# Designing a nanobody against a Thermotogae PPC domain-containing protein

Target sequence: MIYREDERILFIRMDDGENFVENLEKVLREAGVTSGVIISGVGMLRDLEIGWFNVEKMVYEKEQISVPHELVSISGNISLLEGNPFPHMHVSHAGPSRALSGGHLFSGIVCNTVELFILKAPLLELKRVASKGFKALE

Starting nanobody: QVQLVESGGALVQPGGSLRLSCAASGFTVSNRAVRWYRQAPGKEREWVAGMPGIGGITSYEDSVKGRFTISRDDARNTVYLQMNSLKPEDTAVYYCNVLLRGHYWGQGTQVTVSS

Predicted complex (target, then binder):
Amino acid sequence: MIYREDERILFIRMDDGENFVENLEKVLREAGVTSGVIISGVGMLRDLEIGWFNVEKMVYEKEQISVPHELVSISGNISLLEGNPFPHMHVSHAGPSRALSGGHLFSGIVCNTVELFILKAPLLELKRVASKGFKALE
Amino acid sequence: QVQLVESGGALVQPGGSLRLSCAASGFTVSNRAVRWYRQAPGKEREWVAGMPGIGGITSYEDSVKGRFTISRDDARNTVYLQMNSLKPEDTAVYYCNVLLRGHYWGQGTQVTVSS
């Protein structure tokens, strides 16, 4: 894994076999990112854990996808949860059939590579608070 | 003009303690991440600890967790690195860093841990 940054942008390239969410959190801590926006991410992920929030039960319903999928898009934001940088991410992804699926990203392993760009926005002072089975942004 | 000035480096015995200071001018230390790095002879510069802006929790490289503490004095515009239970492998030049329009580094302060 490598990362580079200027005043506004954080770039991260992750390598095959790396844990996507753990490595993202590590870089966010080292770079001191407190608030931000995920601009883009492309690459491949395997061993995906994707969620859908069931509003009747107020819980996430999770799915495991072991085969590699193209990471077609990622949207998300960075905020503080109890002072730690917390990435909230939704992805779209496609497997061998090219069928598009997606949801809330809980975990994944980098397959081949992932290239991620983040806009840093420290003056927004975004933070997460508990709300009805999920963590709301303030 | 942005400046960072490190101080407090010394020769100490294993198990000893030191407090490093990073005095900043030209920006406010509470508004940006201020980081400590170190460089041992023949090695690449490595991140040691980070003091994020307001609301963020301090962070540490695994080998220094529980031994090193980063702190901030807003009135003096200064960031500190308290180093306890020092080991020979902590021997390095210690630098503080801020990223504004570019990376700004101090001159470094030498820490030597030797019996």

The site on this PPC domain-containing protein includes a helix end and adjoining loop (Arg29 to Thr34), an acidic stretch (Glu5, Asp6, Glu7), a patch from Leu80 to Pro85, and residues from Lys120 to Glu125.

In the starting binder, Arg35 of CDR1 forms a salt bridge with target Glu5 and a hydrogen bond to the backbone of target Ala31. CDR2 reaches target Arg29 and Gly83, CDR3 meets the acidic stretch, and framework Trp47 rests on target Glu30.

Every structure and effect described here is computed, and none is measured. Numbering runs sequentially along each chain, without an antibody scheme.

## 1. Glycine 56 to isoleucine

Swapping glycine 56 to isoleucine in CDR2 is predicted to weaken binding. Gly56 only grazes target Thr34, Leu80 and Gly83, and with isoleucine the binder cannot be placed reliably. The loop may lack room for a branched side chain, or may need glycine's backbone freedom. Gly56 stays.

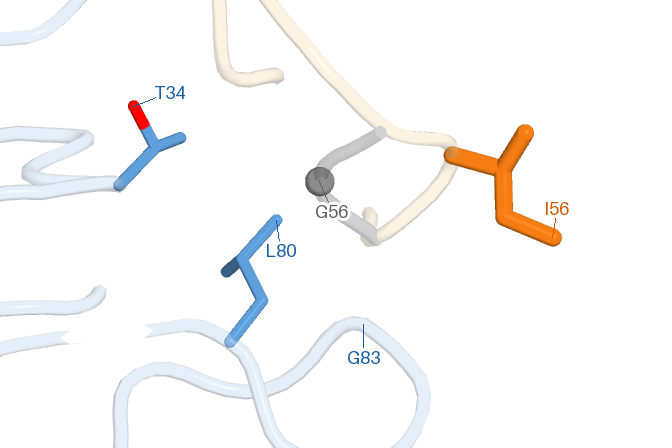
Glycine 56 to isoleucine is overlaid on the earlier pose, with the old residue gray, the new orange, and target Thr34, Leu80 and Gly83 blue. These views use one predicted model apiece and draw its polar contacts as dashes; only those that persist from model to model count as bonds in the text.

## 2. Leucine 99 to histidine

With leucine 99 to histidine in CDR3, the candidate is far less likely to bind, by the model. Leu99 lies against target Glu5 and Asp6, whereas histidine yields no dependable pose. Even acidic residues offer carbon atoms to pack against, and a flat, polar ring may fit them poorly. Leucine is retained.

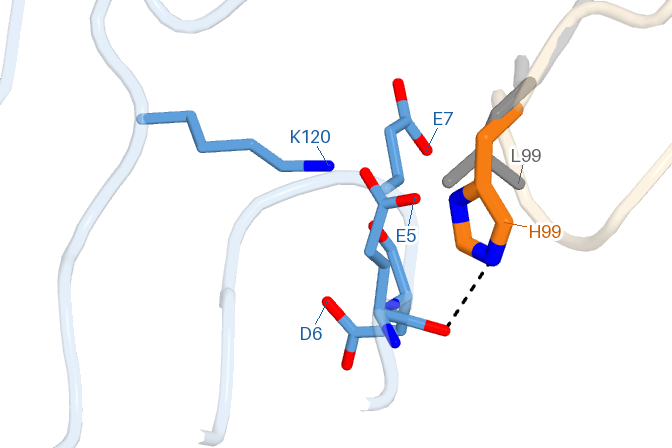
Leucine 99 to histidine is shown with target Glu5, Asp6, Glu7 and Lys120.

## 3. Serine 59 to phenylalanine, leucine 100 to valine

Together, serine 59 to phenylalanine in CDR2 and leucine 100 to valine in CDR3 are predicted to strengthen binding. Ser59 touches target Arg29 and hydrogen-bonds to its backbone. Phe59 trades that bond for broader packing across target Arg29, Thr34 and Pro85. Position 100 just brushes target Glu7 either way.

The binder also shifts. Its Pro52 now meets target Gly32, its Ile54 target Leu123, and its His103 target Glu5. Meanwhile its Ala33 leaves target Gly32, and its Ile57 loses a backbone hydrogen bond to target Gly83. Burying the ring plausibly helps, though this pair does not separate the swaps. Both are carried forward.

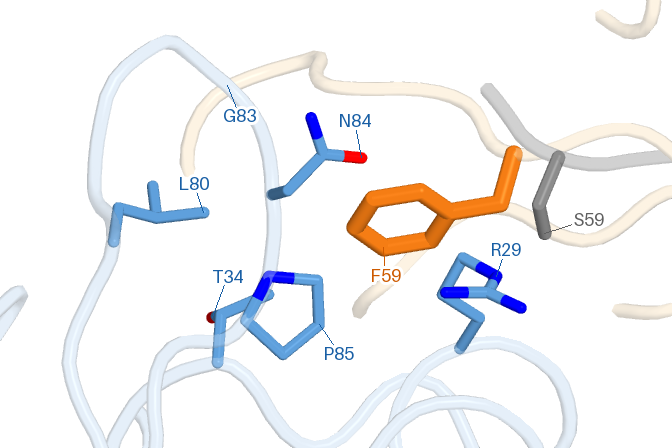
Serine 59 to phenylalanine is shown among target Arg29, Thr34 and Pro85.

## 4. Arginine 35 to glutamine, leucine 99 to tryptophan

Combining arginine 35 to glutamine with leucine 99 to tryptophan is predicted to weaken binding greatly. No trustworthy pose emerges. Neutral glutamine cannot keep the salt bridge to target Glu5, and tryptophan may be too bulky where leucine meets target Glu5 and Asp6. Either could be responsible, and both are dropped.

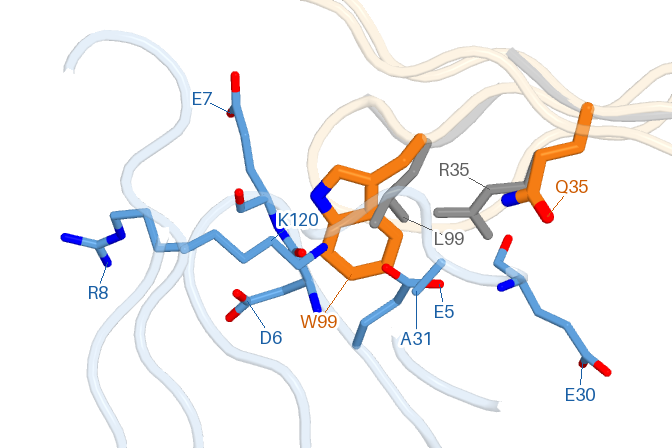
Arginine 35 to glutamine and leucine 99 to tryptophan are overlaid on the earlier pose near target Glu5, Asp6 and Ala31.

## 5. Arginine 32 to methionine, phenylalanine 59 to aspartate

By the model, arginine 32 to methionine with phenylalanine 59 to aspartate leaves the nanobody much less likely to bind. Its placement becomes uncertain. Arg32 in CDR1 has no consistent partner at this stage, so suspicion falls on putting a small, charged group where the ring covers target Arg29, Thr34 and Pro85. Neither swap is kept.

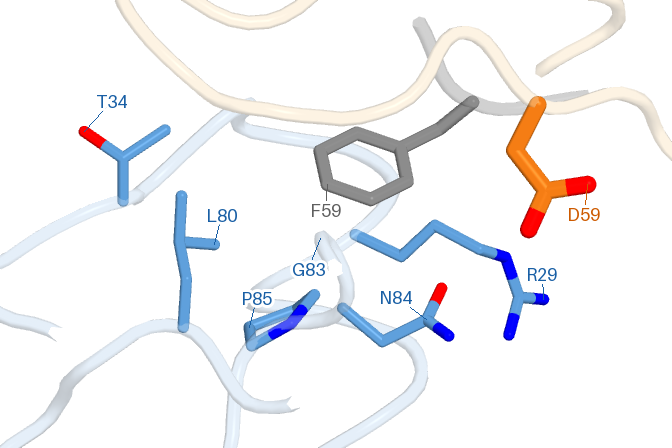
Phenylalanine 59 to aspartate appears beside target Arg29, Thr34 and Pro85.

## 6. Asparagine 31 to lysine, isoleucine 54 to valine

The candidate carrying asparagine 31 to lysine and isoleucine 54 to valine is more likely to bind, by the model. Position 31 in CDR1 makes no lasting contact before or after. In CDR2, Ile54 touches target Leu123 and Glu125, while the shorter valine keeps only Glu125. These contacts do not explain the gain. Both swaps join the best design so far.

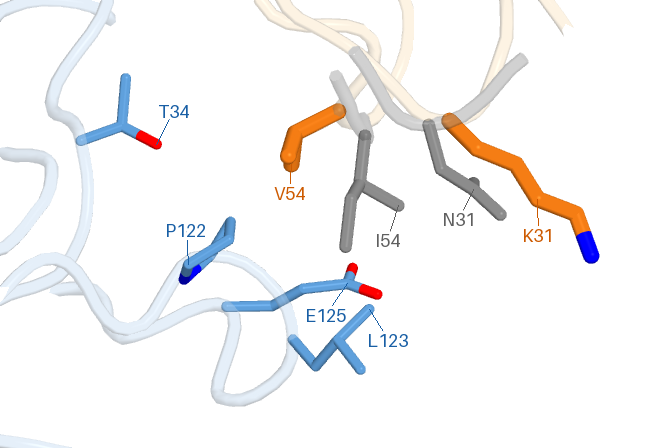
Asparagine 31 to lysine and isoleucine 54 to valine are shown with target Pro122, Leu123 and Glu125.

## 7. Isoleucine 57 to valine

Trimming isoleucine 57 to valine in CDR2 is predicted to strengthen binding. Both side chains make a hydrophobic contact with target Leu80. Valine may fit more comfortably, although the contacts show no clear cause. The swap is kept.

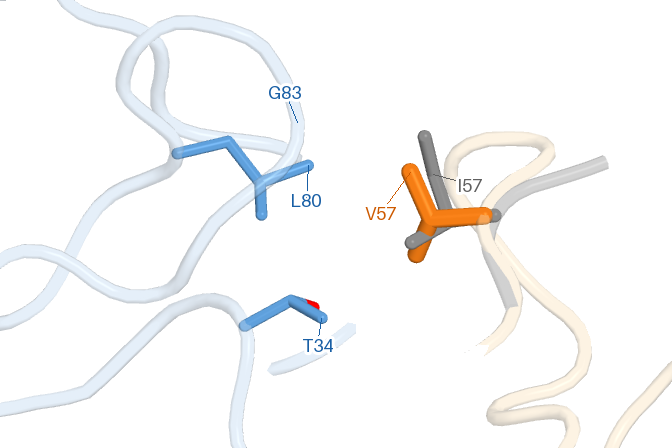
Isoleucine 57 to valine appears with target Thr34, Leu80 and Gly83.

## 8. Valine 54 to isoleucine, phenylalanine 59 to serine

Returning valine 54 to isoleucine and phenylalanine 59 to serine is predicted to weaken binding sharply. Val54 rests on target Pro122 and Glu125, but isoleucine finds no stable partner. Ser59 regains its bond to the target Arg29 backbone while giving up Thr34 and Pro85, and binder Pro52 leaves target Gly32 and Thr34. A backbone hydrogen bond between binder Val57 and target Gly83 apparently cannot offset the lost packing. Both swaps are discarded.

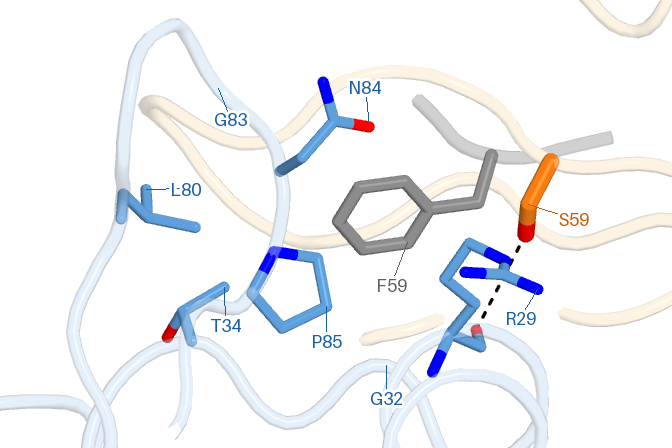
Phenylalanine 59 to serine is shown with target Arg29, Gly32, Thr34 and Pro85.

## 9. Phenylalanine 59 to tyrosine

Changing phenylalanine 59 to tyrosine makes the candidate far less likely to bind, by the model. Tyrosine keeps target Arg29 and Pro85 and hydrogen-bonds to Asn84, but loses Thr34. Binder Val57 gains the backbone bond to target Gly83, while binder Pro52, Val54 and Val57 part from target Thr34, Glu125 and Leu80, respectively. Accommodating the hydroxyl seems to disturb packing across CDR2. Phe59 stays.

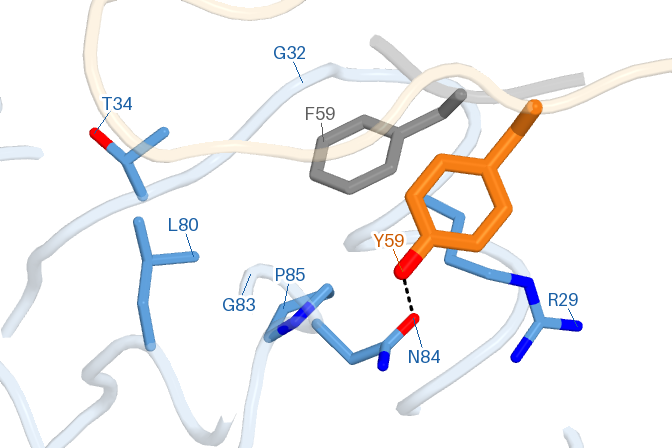
Phenylalanine 59 to tyrosine appears among target Arg29, Asn84 and Pro85.

## 10. Phenylalanine 59 to serine

On its own, phenylalanine 59 to serine is predicted to weaken binding greatly. Of the ring's target partners, serine holds only Arg29. Binder Pro52 loses target Gly32 and Thr34, and binder Val54 loses target Glu125. As in the starting design, binder positions 33 and 57 engage target Gly32 and the Gly83 backbone. This isolates the value of Phe59, which is retained, and suggests that it helps seat the whole loop.

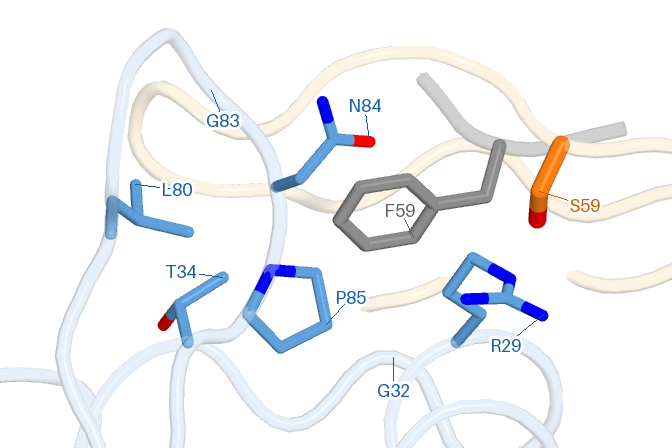
Phenylalanine 59 to serine is drawn with target Arg29, Thr34, Gly83 and Pro85.

## 11. Phenylalanine 59 to methionine, arginine 101 to lysine

With phenylalanine 59 to methionine and arginine 101 to lysine, the nanobody is much less likely to bind, by the model. It has no convincing pose. Arg101 in CDR3 only skims target Glu7, and lysine preserves its charge, so the likelier cause is flexible methionine replacing a rigid ring against target Arg29, Thr34 and Pro85. Neither swap goes forward.

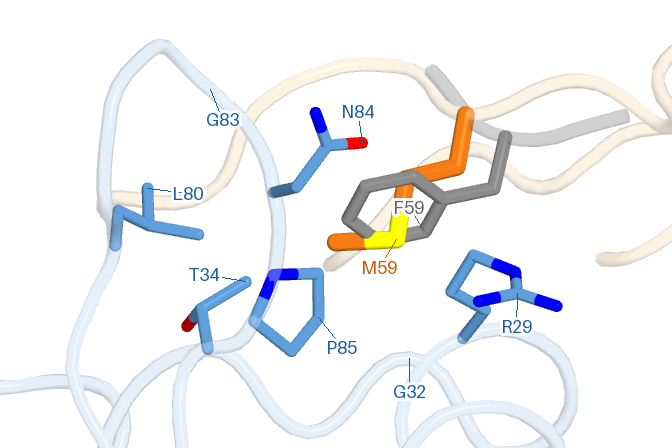
Phenylalanine 59 to methionine is shown near target Arg29, Thr34 and Pro85.

## 12. Valine 57 to isoleucine, phenylalanine 59 to serine

Pairing valine 57 to isoleucine with phenylalanine 59 to serine is predicted to weaken binding severely. Beforehand, Val57 meets target Leu80 and Phe59 covers target Arg29, Thr34 and Pro85. Afterward, the pose is too uncertain to read. Each incoming residue has already fared worse in a single-swap comparison, so both may contribute. The pair is set aside.

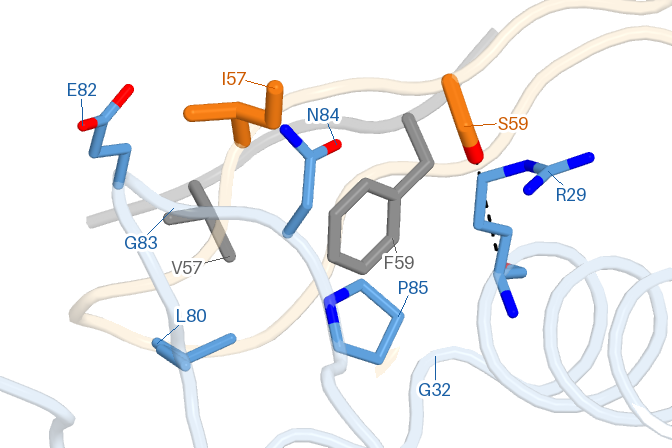
Valine 57 to isoleucine and phenylalanine 59 to serine appear with target Arg29, Leu80 and Pro85.

## 13. Leucine 99 to arginine

By the model, leucine 99 to arginine makes the candidate far less likely to bind. Leucine now lies along target Glu5, Asp6 and Glu7. A positive charge looks complementary to them, yet arginine gives no reliable pose. As with histidine, the loss of compact, nonpolar packing may be what matters. Leu99 remains.

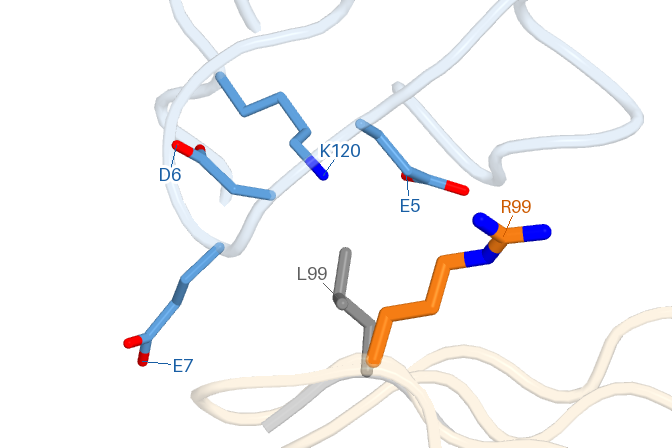
Leucine 99 to arginine is overlaid on the earlier pose beside target Glu5, Asp6, Glu7 and Lys120.

## 14. Alanine 33 to aspartate

In CDR1, alanine 33 to aspartate is predicted to strengthen binding. Alanine hardly reaches target Ala31, while aspartate sits near target Glu5, a normally unfavorable meeting of like charges. Binder Arg32 loses a salt bridge it has by now formed with target Glu7, and binder Val54 and Phe59 lose target Glu125 and Thr34, respectively.

Binder Arg35, however, gains a hydrogen bond to the backbone of target Glu30. Aspartate may help orient that arginine, though the contacts explain the result only partly. Asp33 enters the best design so far.

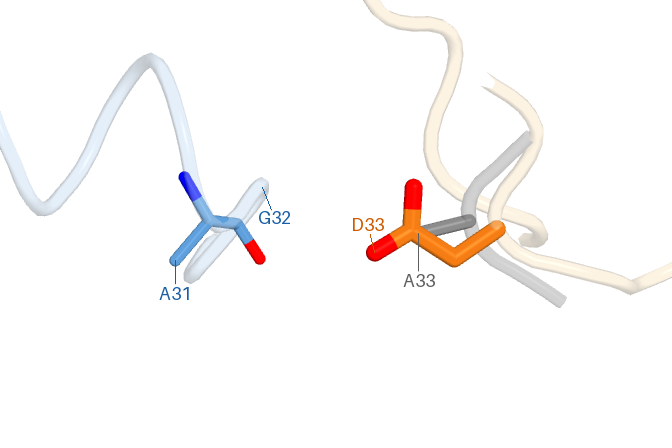
Alanine 33 to aspartate is shown with target Ala31 and Gly32.

## 15. Arginine 35 to phenylalanine

Swapping arginine 35 to phenylalanine is predicted to weaken binding drastically. The ring can supply neither the salt bridge to target Glu5 nor the hydrogen bonds to the backbone of target Glu30 and Ala31, and no credible pose is found. This single swap suggests that Arg35 is a polar anchor, and the arginine stays.

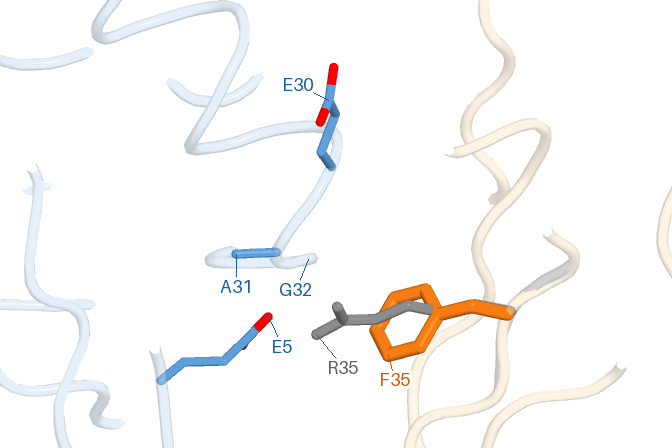
Arginine 35 to phenylalanine is overlaid on the earlier pose near target Glu5, Glu30 and Ala31.

## 16. Arginine 35 to methionine, arginine 101 to glutamate

A candidate with arginine 35 to methionine and arginine 101 to glutamate is much less likely to bind, by the model. Its position on the target is unresolved. Methionine lacks the charged tip that links target Glu5 to the helix end. Glutamate may also be repelled by target Asp6 and Glu7, which Arg101 lightly touches. The effects cannot be separated, and both swaps are dropped.

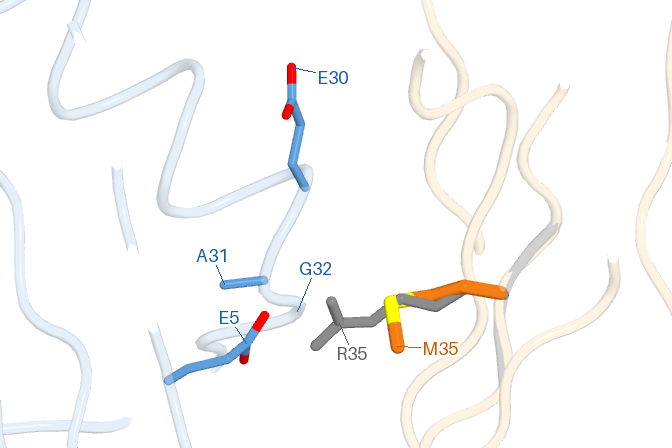
Arginine 35 to methionine is overlaid on the earlier pose with target Glu5, Glu30 and Ala31.

## 17. Leucine 99 to isoleucine

Changing leucine 99 to isoleucine is predicted to leave binding about the same. Both isomers lie against target Glu5, Asp6 and Glu7, and binder Val54 recovers target Glu125. The position seems to tolerate different branching when size and nonpolar character are preserved. With no clear gain, Leu99 stays.

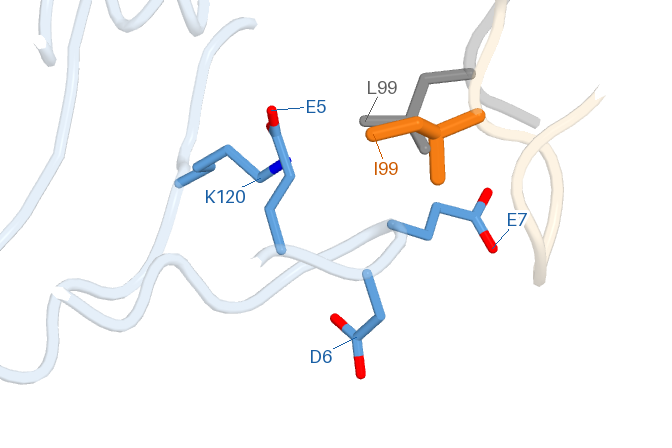
Leucine 99 to isoleucine appears alongside target Glu5, Asp6 and Glu7.

## 18. Phenylalanine 59 to leucine, arginine 101 to phenylalanine

Together, phenylalanine 59 to leucine and arginine 101 to phenylalanine are predicted to weaken binding greatly. Leu59 keeps target Arg29 and Pro85 but misses Gly32, which Phe59 now reaches. Phe101 merely grazes target Glu7. Binder Val54 gains target Leu123, but binder Pro52 leaves target Gly32 and Thr34, and binder Arg35 loses its bond to target Glu30. Leucine may be too small to seat CDR2, although the other swap could contribute. Neither is kept.

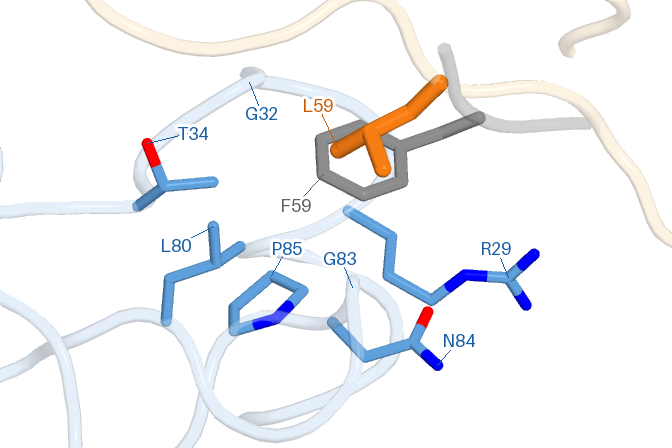
Phenylalanine 59 to leucine is shown among target Arg29, Gly32 and Pro85.

## The resulting design and what the target wants

Candidate 14 is the best overall and is far more likely to bind than the starting nanobody, by the model. It carries asparagine 31 to lysine, alanine 33 to aspartate, isoleucine 54 to valine, isoleucine 57 to valine, serine 59 to phenylalanine and leucine 100 to valine.

Final sequence: QVQLVESGGALVQPGGSLRLSCAASGFTVSKRDVRWYRQAPGKEREWVAGMPGVGGVTFYEDSVKGRFTISRDDARNTVYLQMNSLKPEDTAVYYCNVLVRGHYWGQGTQVTVSS

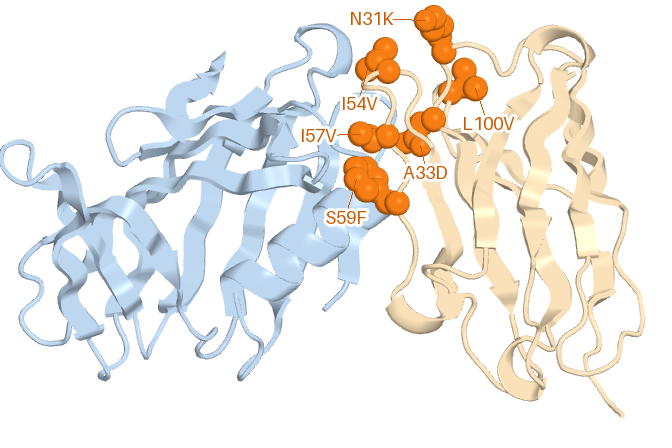
The whole final complex shows the target in pale blue, the binder in pale orange, and side chains changed from the start as orange spheres.

The predictions favor a binder built around three side chains. Arginine at 35 pairs with target Glu5 and bonds to the backbone at the helix end. Phenylalanine at 59 covers target Arg29, Gly32 and Pro85, and appears to keep binder Pro52 against target Gly32 and Thr34. Leucine or isoleucine at 99 packs along the acidic stretch.

Around these, the predictions prefer valine at 57, aspartate at 33, and glycine over isoleucine at 56. Binder Lys31, Val54 and Val100 are never tested alone, and binder Trp47, Pro52 and His103 make contacts but are never varied.

The predictions argue against uncharged replacements at 35, histidine or arginine at 99, and serine or even tyrosine at 59. They also disfavor trading CDR2 packing for hydrogen bonds, since the backbone bond to target Gly83 repeatedly accompanies weaker predicted binding.